# Nanobody design against a YdhG-like protein

The target is a YdhG-like domain-containing protein from Arthrobacter.

Target sequence: MNEPSPAVDTLLERSDHPLRTTIMFLRTSILALPLPLGEHVKWNAPSYTHEGEDRVTFNLRPVDRVQLVLHRGAAVRDDVGTFVFADPSGLLAPITADRGTVGFTDLDDARAKQERFDALLLAWLQA

Starting nanobody, numbered sequentially along its chain: QVQLVETGGGLVQPGGSLRLSCAASGFTDRDNIYGWARQVPGKGLEWVSYIFPSGLIIYQDSVKGRFTISRDNAKSTVYLQMNSLKPEDTAVYYCATFRLRRRSRTGSESWGQGTQVTVSS

In silico complex, binder last:
């Protein structure tokens, strides 16, 4: 259903990130979600679009964890003052009303959080 | 292959209640997600509520506090109790099941045929 991007394949094949296997595991979880997603490289990282907007983006700068940013694109939206998202998973660390992060320390951590991560993304992408 | 059959739809007045049932048959898997989506007239399909294998539940914001999903594993049945119904809840409601762990086989979804819910005075 959701097709992996060759550009993201190339990015990850060439990556020397210490947690590359964790990144690849999380990528698989995102692509398996039962709603339409696009995958592309943006901000030098895998990024996922829903309804034409980037909504989930890896932050690969930290080397001691894998971080993802949940957001609604680069520009501040007109409705940010009234946007409310209730995280069903407990994984989201909010930054603003419509922006937050999720972190994973290693593959074991990602596996342990997998169901909660799926629930978070499914709820987030429909919010 | 899992087969899903929805029942319990109908016509109800605003403020009323309905309980939808989804009987699952075939080779059901305890590791599947079960839930409900709906197709609102003139709009695309949207999810309503899912229950995960661990018992974790998610609801669409517009139905929180009014709808309750539950599962009876002994009967292989998933329920959606819909209270305080509004005209905007009018839709065809579909039961669904899927597994998120199979990367290469995203077509592990199964859907029922749907049941009409109409909220109208």
């Amino acid at each position: 259903m959701n097709e992996p991007s060759p550009a993201v394949d190339t990015l990850l094949e060439r990556s020397d990130h210490p947690l590359r296997t964790t990144i690849m595991f999380l990528r698989t979880s995102i692509l398996a979600l039962p709603l339409p997603l696009g995958e592309h490289v943006k901000w030098n990282a895998p990024s996922y679009t829903h309804e034409g907007e980037d909504r989930v983006t890896f932050n690969l700068r930290p080397v001691d964890r894998v971080q993802l940013v949940l957001h609604r694109g680069a520009a501040v939206r007109d409705d940010v003052g009234t946007f409310v998202f209730a995280d069903p998973s407990g994984l989201l660390a909010p930054i603003t009303a419509d922006r937050g992060t999720v972190g994973f320390t290693d593959l074991d951590d990602a596996r342990a959080k997998q169901e909660r991560f799926d629930a978070l993304l499914l709820a987030w992408l429909q919010a | 292959q899992v087969q899903l059959v929805e029942t319990g739809g109908g016509l109800v007045q605003p403020g009323g209640s309905l309980r939808l049932s989804c009987a699952a048959s075939g080779f059901t898997d305890r590791d599947n997600i079960y839930g409900w989506a709906r197709q609102v007239p003139g709009k695309g399909l949207e999810w309503v509520s899912y229950i995960f294998p661990s018992g974790l539940i998610i609801y669409q914001d517009s139905v929180k506090g009014r709808f309750t999903i539950s599962r009876d594993n002994a009967k292989s049945t998933v329920y959606l109790q819909m209270n305080s119904l509004k005209p905007e809840d009018t839709a065809v409601y579909y039961c669904a099941t899927f597994r998120l762990r199979r990367r290469s086989r995203t077509g592990s979804e199964s859907w029922g045929q749907g049941t009409q819910v109409t909220v109208s005075s």

Nothing here is measured in the laboratory: all structures and binding effects are computed predictions.

## CDR2 and the target's C-terminal helix

The first design swaps the binder's Leu56 to Gly. This CDR2 leucine rests against the target's Arg116 and Ala119. The swap is predicted to hurt binding badly compared with the reference, meaning the best design so far, which here is the starting nanobody. No reliable bound arrangement emerges. Glycine probably leaves Ala119 without a nonpolar partner, and it may also loosen the loop.

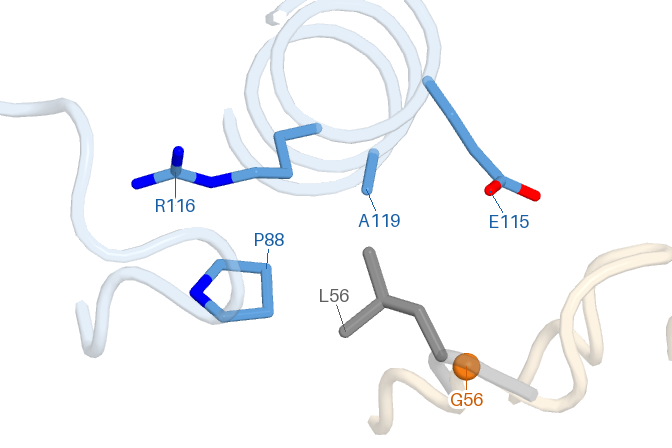
Leu56 to Gly near the target's Arg116 and Ala119, with the old side chain gray, the new one orange and target residues blue. Only one of the repeated predictions is pictured each time, with dashes for its possible hydrogen bonds; some don't hold up in repeat predictions, and the text doesn't count them.

Next comes Ser54 to Leu, also in CDR2. The serine hydrogen-bonds to the target's Glu115 through both its backbone and its side chain. In this variant, the predicted bond with the target is weaker than in the reference, and the binder's placement becomes uncertain. The likely cost is the hydroxyl, since leucine offers a carboxylate only bulk and hydrocarbon.

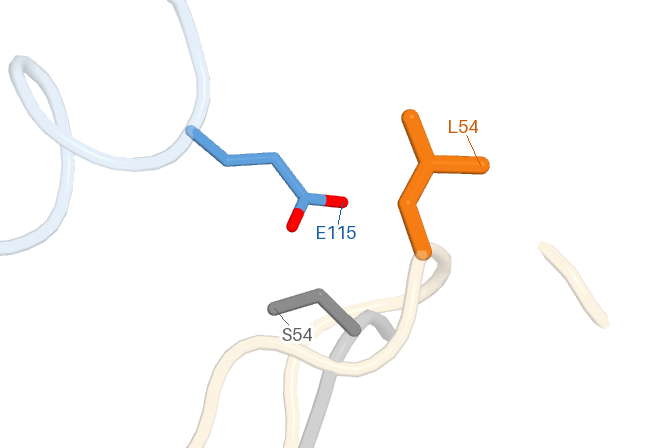
Ser54 to Leu beside the target's Glu115.

Another design combines Leu56 to Ser with Leu100 to Phe. Leu56 covers the target's Arg116 and Ala119, while Leu100, in CDR3, lies against its Leu33, Pro34 and Asp118. Predicted binding moves sharply downward, with no trustworthy model of the complex. Losing Leu56 could be enough to explain this, as the glycine variant suggests, so phenylalanine cannot be judged separately.

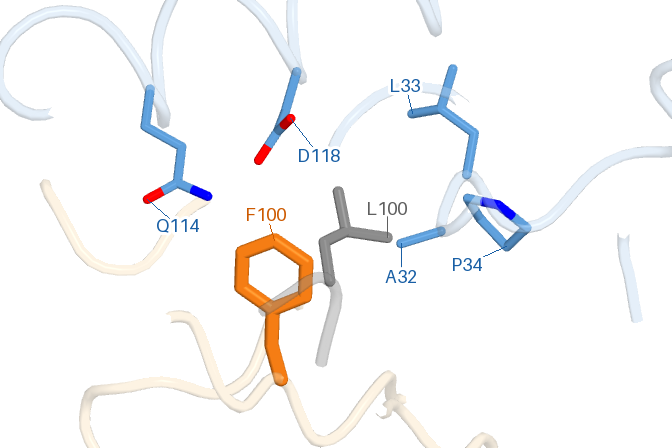
Leu100 to Phe, laid onto the earlier design's pose, near the target's Leu33, Pro34 and Asp118.

## CDR3 and the edge of CDR2

Now the binder takes Leu100 to Arg and Arg102 to Tyr. Leu100 meets the target's Leu33, Pro34 and Asp118, whereas Arg102 has no stable partner. The pair is predicted to help binding, and this design becomes the reference. Arg100 forms a salt bridge with the target's Asp118 and leans on Ser29, while Tyr102 settles against the target's Phe25 and Gln114. Giving an acid a positive partner and adding a broad aromatic surface are both plausible gains, and their shares cannot be separated.

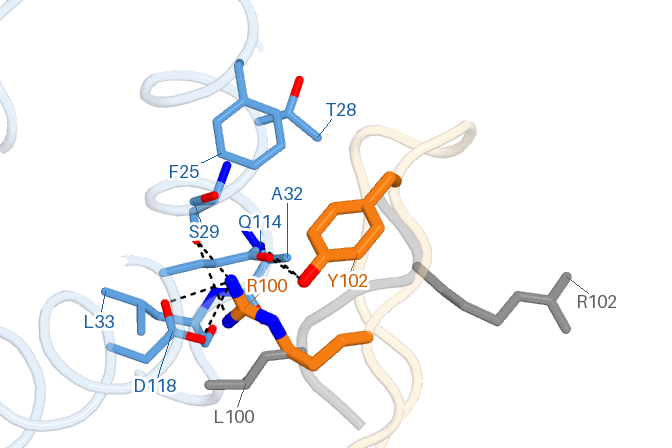
Leu100 to Arg and Arg102 to Tyr, with the target's Phe25, Ser29, Gln114 and Asp118.

The next design has Ile58 to Val in CDR2, with Arg105 to Gly and Glu109 to Lys in CDR3. Ile58 contacts the target's Pro88, Ala119, Leu122 and Ala123; Arg105 makes no lasting contact; Glu109 only grazes the target's Pro34. The modelled bond is stronger than in the reference, and all three swaps carry forward.

Val58 keeps Ala119 and Ala123, Gly105 skims the target's helix from Phe25 to Ala32 along with Gln114, and Lys109 rests on Pro34. The binder's Arg103 also gains a backbone hydrogen bond to the target's Arg111. Glycine may let CDR3 lie closer to the surface, although any of these swaps could contribute.

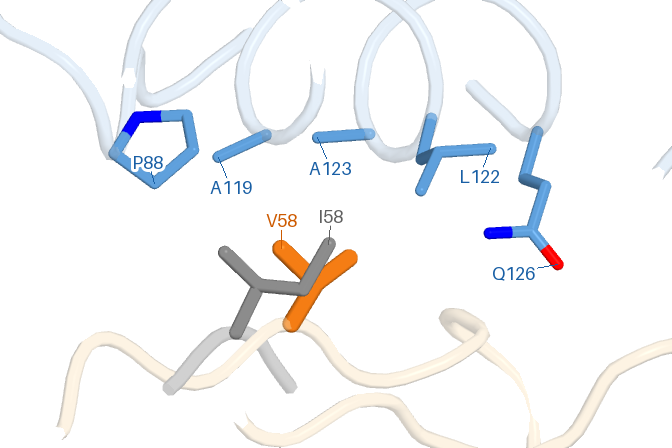
Ile58 to Val among the target's Pro88, Ala119, Leu122 and Ala123.

Consider Ser104 to Trp, at a CDR3 position that brushes the target's Phe25 and Thr28. The predicted direction for binding is steeply downward. Tryptophan finds no stable contact, and the neighboring Tyr102 and Arg103 lose their hold on the target's Arg111, although the binder's Leu56 picks up Arg116. The large ring probably rearranges the loop, showing how a nearly idle position can affect its neighbors.

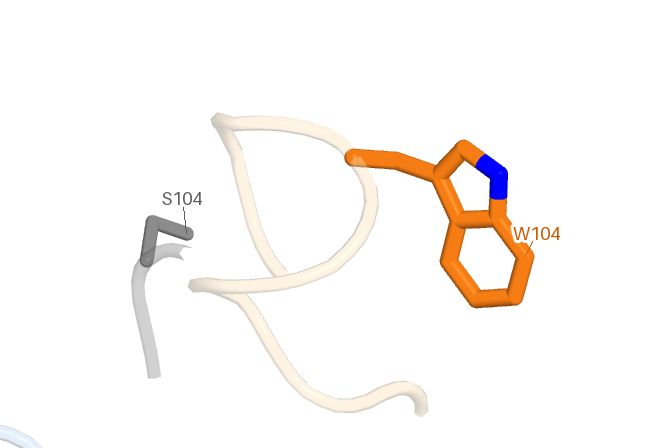
Ser104 to Trp, with the old binder laid onto the new pose and no target residue close enough to be drawn.

Further along CDR3 comes Gly107 to Leu. The glycine makes only glancing contact with the target's Ala32. This swap is predicted to help binding and joins the reference. Leu107 sits against Ala32, while the binder's Phe98 gives up that contact, and Lys109 now hydrogen-bonds to the Ala32 backbone. The framework residues Gln60 and Asp61 also reach the target's Gln126. Leucine likely supplies a nonpolar cover for the alanine and may help seat the whole binder.

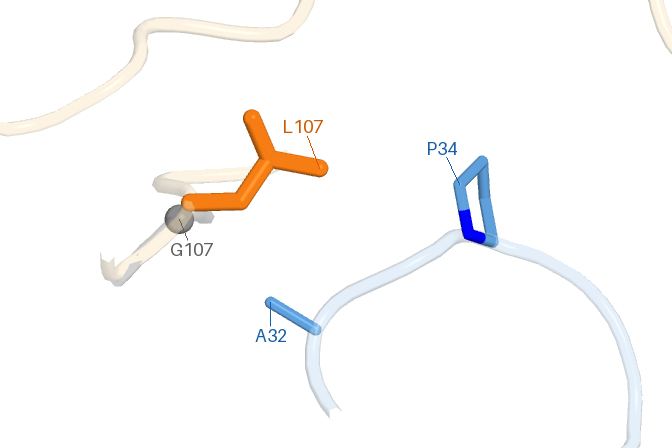
Gly107 to Leu near the target's Ala32 and Pro34.

## CDR3 between two target helices

One design pairs Arg100 to Leu with Leu107 to Ile. Arg100 spans two target helices, hydrogen-bonding to the Ser29 backbone, lying against Ser29 and Gln114, and forming the salt bridge with Asp118. Leu107 covers the target's Ala32. In this variant, the predicted bond is far weaker than in the reference, and no convincing complex forms. Leucine cannot reproduce arginine's polar links, which is the likeliest cause, though isoleucine's different branching may also matter.

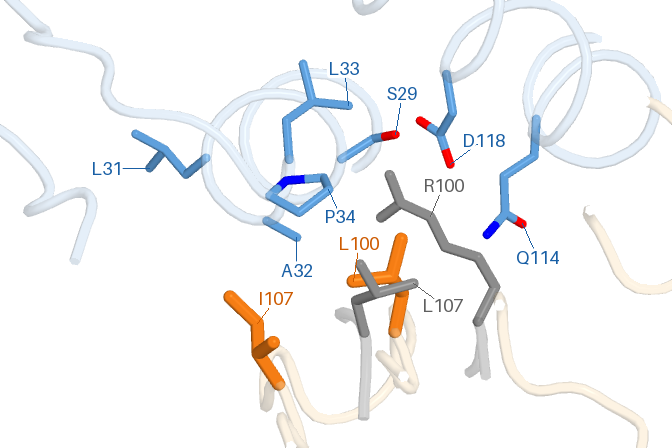
Arg100 to Leu and Leu107 to Ile, with the target's Ser29, Ala32, Gln114 and Asp118.

Arg100 to Leu is next combined with Gly105 to Arg, restoring two starting residues. Arg100 links the target's Ser29 and Asp118, and Gly105 lightly touches the helix around its Thr28. Computed binding drops steeply. The binder shifts, with Leu100 against the target's Leu33 and Asp118 and Arg105 against its Pro4. The framework loses contacts from Trp47 to the target's Leu122 and from Gln60 and Asp61 to Gln126. The missing salt bridge and added bulk at 105 may both unseat it.

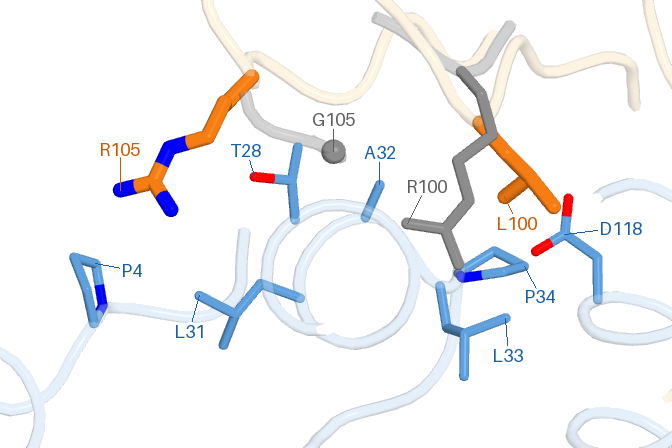
Arg100 to Leu and Gly105 to Arg, with the old binder laid onto the new pose, near the target's Pro4, Leu33 and Asp118.

The following design has Tyr34 to Met in CDR1 and Ser104 to Thr in CDR3. The binder's Tyr34 has no consistent target contact, and Ser104 grazes the target's Phe25 and Thr28. Together the swaps are predicted to help binding, and both enter the reference. Met34 likewise stays off the target, and Thr104 touches the same residues just as lightly. The contacts do not explain the gain.

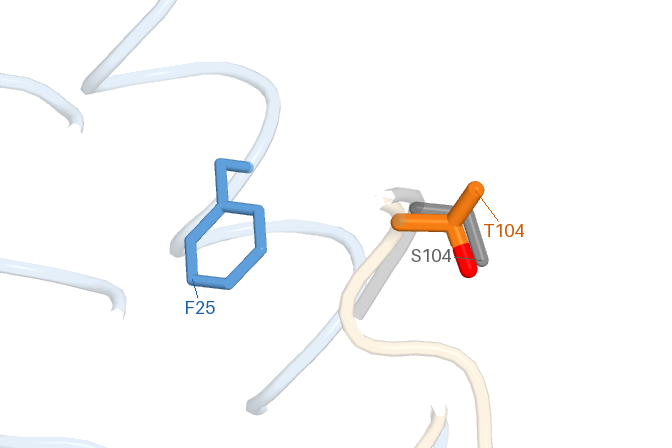
Ser104 to Thr near the target's Phe25.

Now take Arg100 to Leu with Gly105 to Pro. The arginine holds the target's Ser29, Gln114 and Asp118, while the glycine skims the surface nearby. The expected bond is much weaker than in the reference, and the binder has no dependable placement. Beyond the loss of arginine's charge, proline restricts the backbone and may prevent a turn that glycine allows.

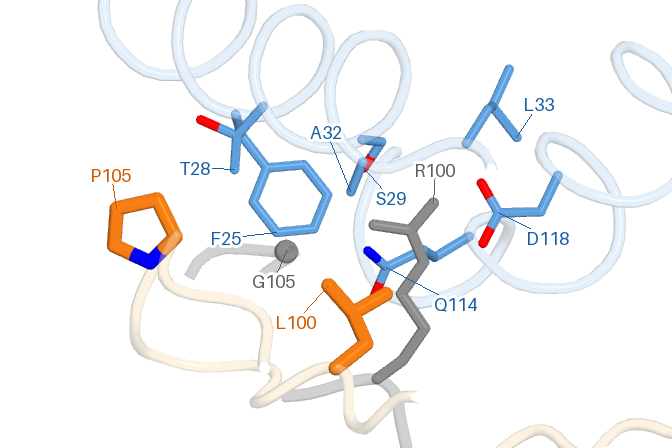
Arg100 to Leu and Gly105 to Pro, with the target's Phe25, Thr28, Ser29 and Asp118.

A further design combines Arg100 to Leu, Gly105 to Arg and Lys109 to Leu. Arg100 and Gly105 sit as just described, and Lys109 hydrogen-bonds to the backbone of the target's Ala32. Predicted binding falls a long way, leaving no credible bound arrangement. Leucine's side chain cannot donate that hydrogen bond, but the other two swaps already fare badly together, so the cost at 109 is unknown.

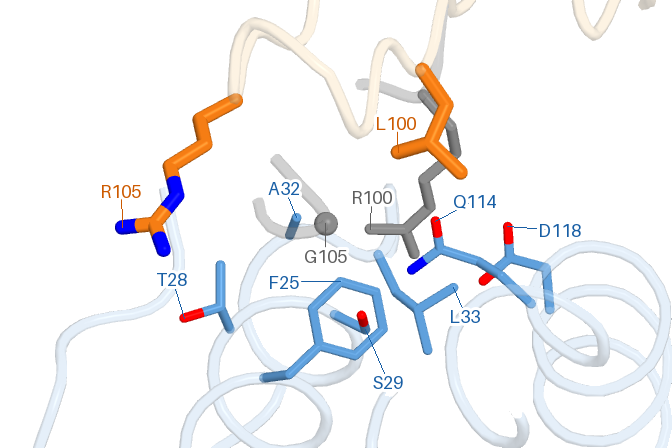
Arg100 to Leu and Gly105 to Arg, laid onto the earlier design's pose, near the target's Thr28, Ser29 and Asp118.

## The helix face around the target's Asp118

Back in CDR2, Phe52 to Tyr adds a hydroxyl to a ring that lies on the target's Glu115, Asp118 and Ala119. The swap is predicted to hurt binding severely. Tyr52 hydrogen-bonds to Asp118, and the binder's Tyr50 gains the target's Pro34. However, both the ring and Leu56 lose Ala119, Val58 loses the target's Pro88, and Arg100 loses its hydrogen bond to Ser29. Accommodating the hydroxyl apparently disturbs the surrounding fit, so a new hydrogen bond can cost more than it brings.

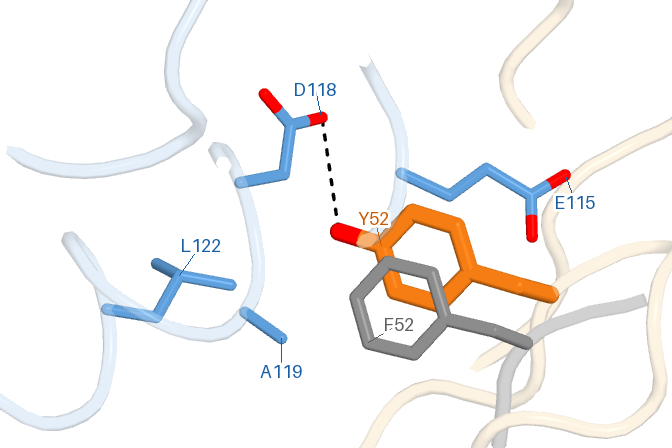
Phe52 to Tyr beside the target's Glu115, Asp118 and Ala119.

Phe52 to Arg then comes with Ser54 to Lys. Phe52 covers the same stretch of helix, and Ser54 hydrogen-bonds to the target's Glu115. The modelled bond is far weaker than in the reference, with no reliable complex. Positive charges might seem suited to Glu115 and Asp118, but these long, flexible side chains probably cannot replace a flat ring and a short hydroxyl.

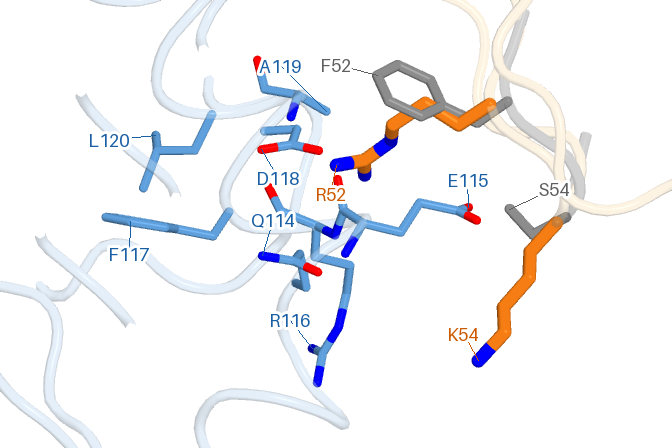
Phe52 to Arg and Ser54 to Lys, laid onto the earlier design's pose, near the target's Glu115, Asp118 and Ala119.

In CDR3, Arg100 to Leu is joined by Arg101 to Asn. Arg100 bridges the target's Ser29 and Asp118, whereas Arg101 has no regular partner. The computed direction is strongly downward. The binder moves, putting Leu100 on the target's Ala119 and Tyr50 on its Pro34, while Asn101 stays free. Phe52 and Leu56 lose Ala119, and Val58 loses the target's Pro88. Every return to Leu100 lowers predicted binding greatly, which points to arginine as an anchor, although that swap is never made alone.

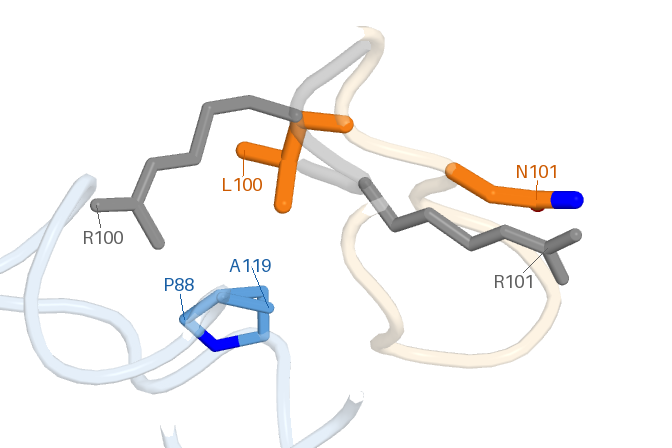
Arg100 to Leu and Arg101 to Asn, with the old binder laid onto the new pose, near the target's Pro88 and Ala119.

## The flanks of the interface

The next design has Leu56 to Asn and Tyr102 to Leu. Leu56 rests on the target's Ala119, and Tyr102 lies against its Arg111, with a backbone hydrogen bond to that residue. The pair is predicted to hurt binding greatly. Asn56 only brushes the target's Pro88, Glu115 and Ala119, while Leu102 keeps the hydrogen bond but loses the packing. The binder's Trp47 and Tyr50 gain the target's Leu35 and Pro34, but Val58 leaves Pro88 and Asp61 loses a hydrogen bond to Gln126. Poorer nonpolar cover at either swapped position could be responsible.

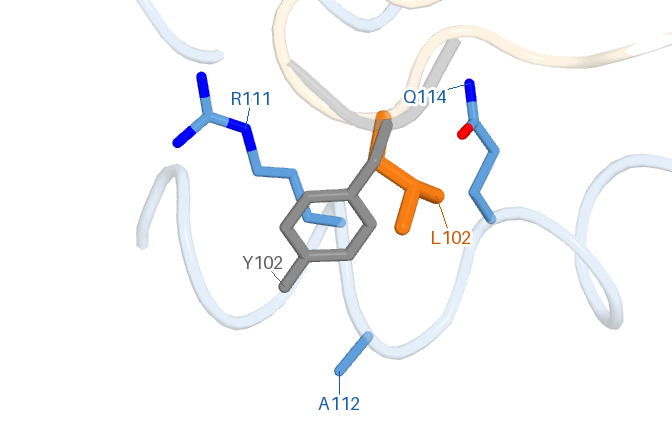
Tyr102 to Leu beside the target's Arg111 and Gln114.

Thr104 to Ser removes a methyl group from a binder residue that lightly touches the target's Phe25 and Thr28. The predicted bond is about as strong as in the reference, which keeps threonine. Serine makes the same faint contacts, so either small residue seems to fit. This suggests that the earlier paired gain comes mainly from Tyr34 to Met, perhaps through an effect within the nanobody.

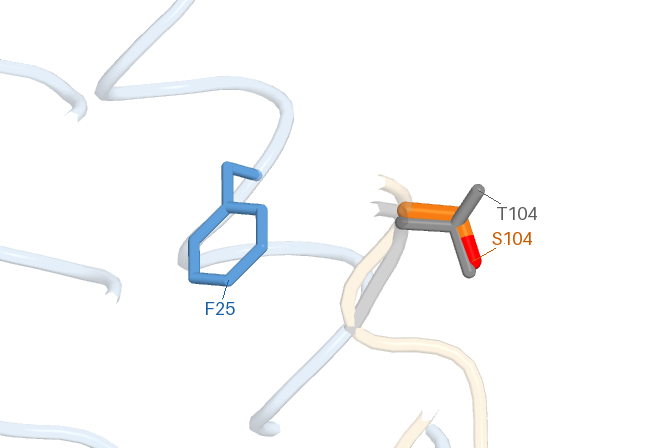
Thr104 to Ser near the target's Phe25.

## What the target wants from a binder

The best design overall carries Met34, Val58, Arg100, Tyr102, Thr104, Gly105, Leu107 and Lys109. Its predicted binding is far better than that of the starting nanobody, and its interface is modelled with confidence.

Final sequence: QVQLVETGGGLVQPGGSLRLSCAASGFTDRDNIMGWARQVPGKGLEWVSYIFPSGLIVYQDSVKGRFTISRDNAKSTVYLQMNSLKPEDTAVYYCATFRRRYRTGTLSKSWGQGTQVTVSS

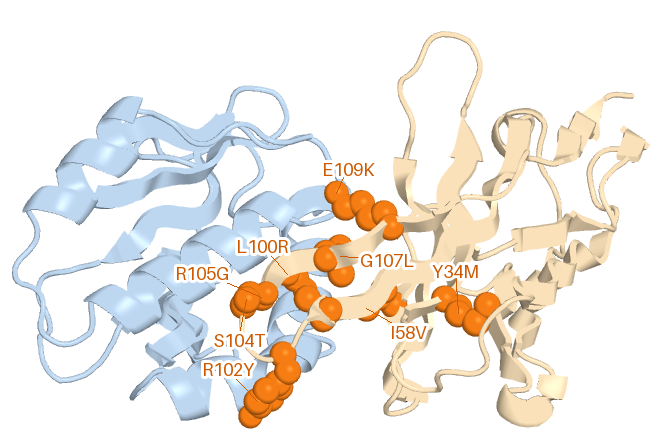
The final complex, with the target pale blue, the binder pale orange and side chains that differ from the start as orange spheres.

In CDR2, the predictions favor nonpolar cover over the target's Ala119: phenylalanine at 52, leucine at 56 and a compact aliphatic residue such as valine at 58. They also favor serine at 54 to hydrogen-bond with the target's Glu115. Alongside, the framework's Trp47, Gln60 and Asp61 hold the helix end around Gln126.

In CDR3, they favor arginine at 100 to join the target's Asp118 and Ser29, and leucine at 107 over its Ala32. Phe98 rests on the target's Pro34. Tyr102 against the target's Arg111, Gly105 and Lys109 at the Ala32 backbone also belong to the preferred loop, though none is tested alone. Position 104 suits serine or threonine, and Met34 in CDR1 appears useful without touching the target.

The predictions argue against small or polar residues at 56, leucine at 54, tyrosine at 52, positive charges at 52 and 54 together, tryptophan at 104, and giving up Arg100. Overall, they favor swaps that add contact while leaving the neighboring residues seated.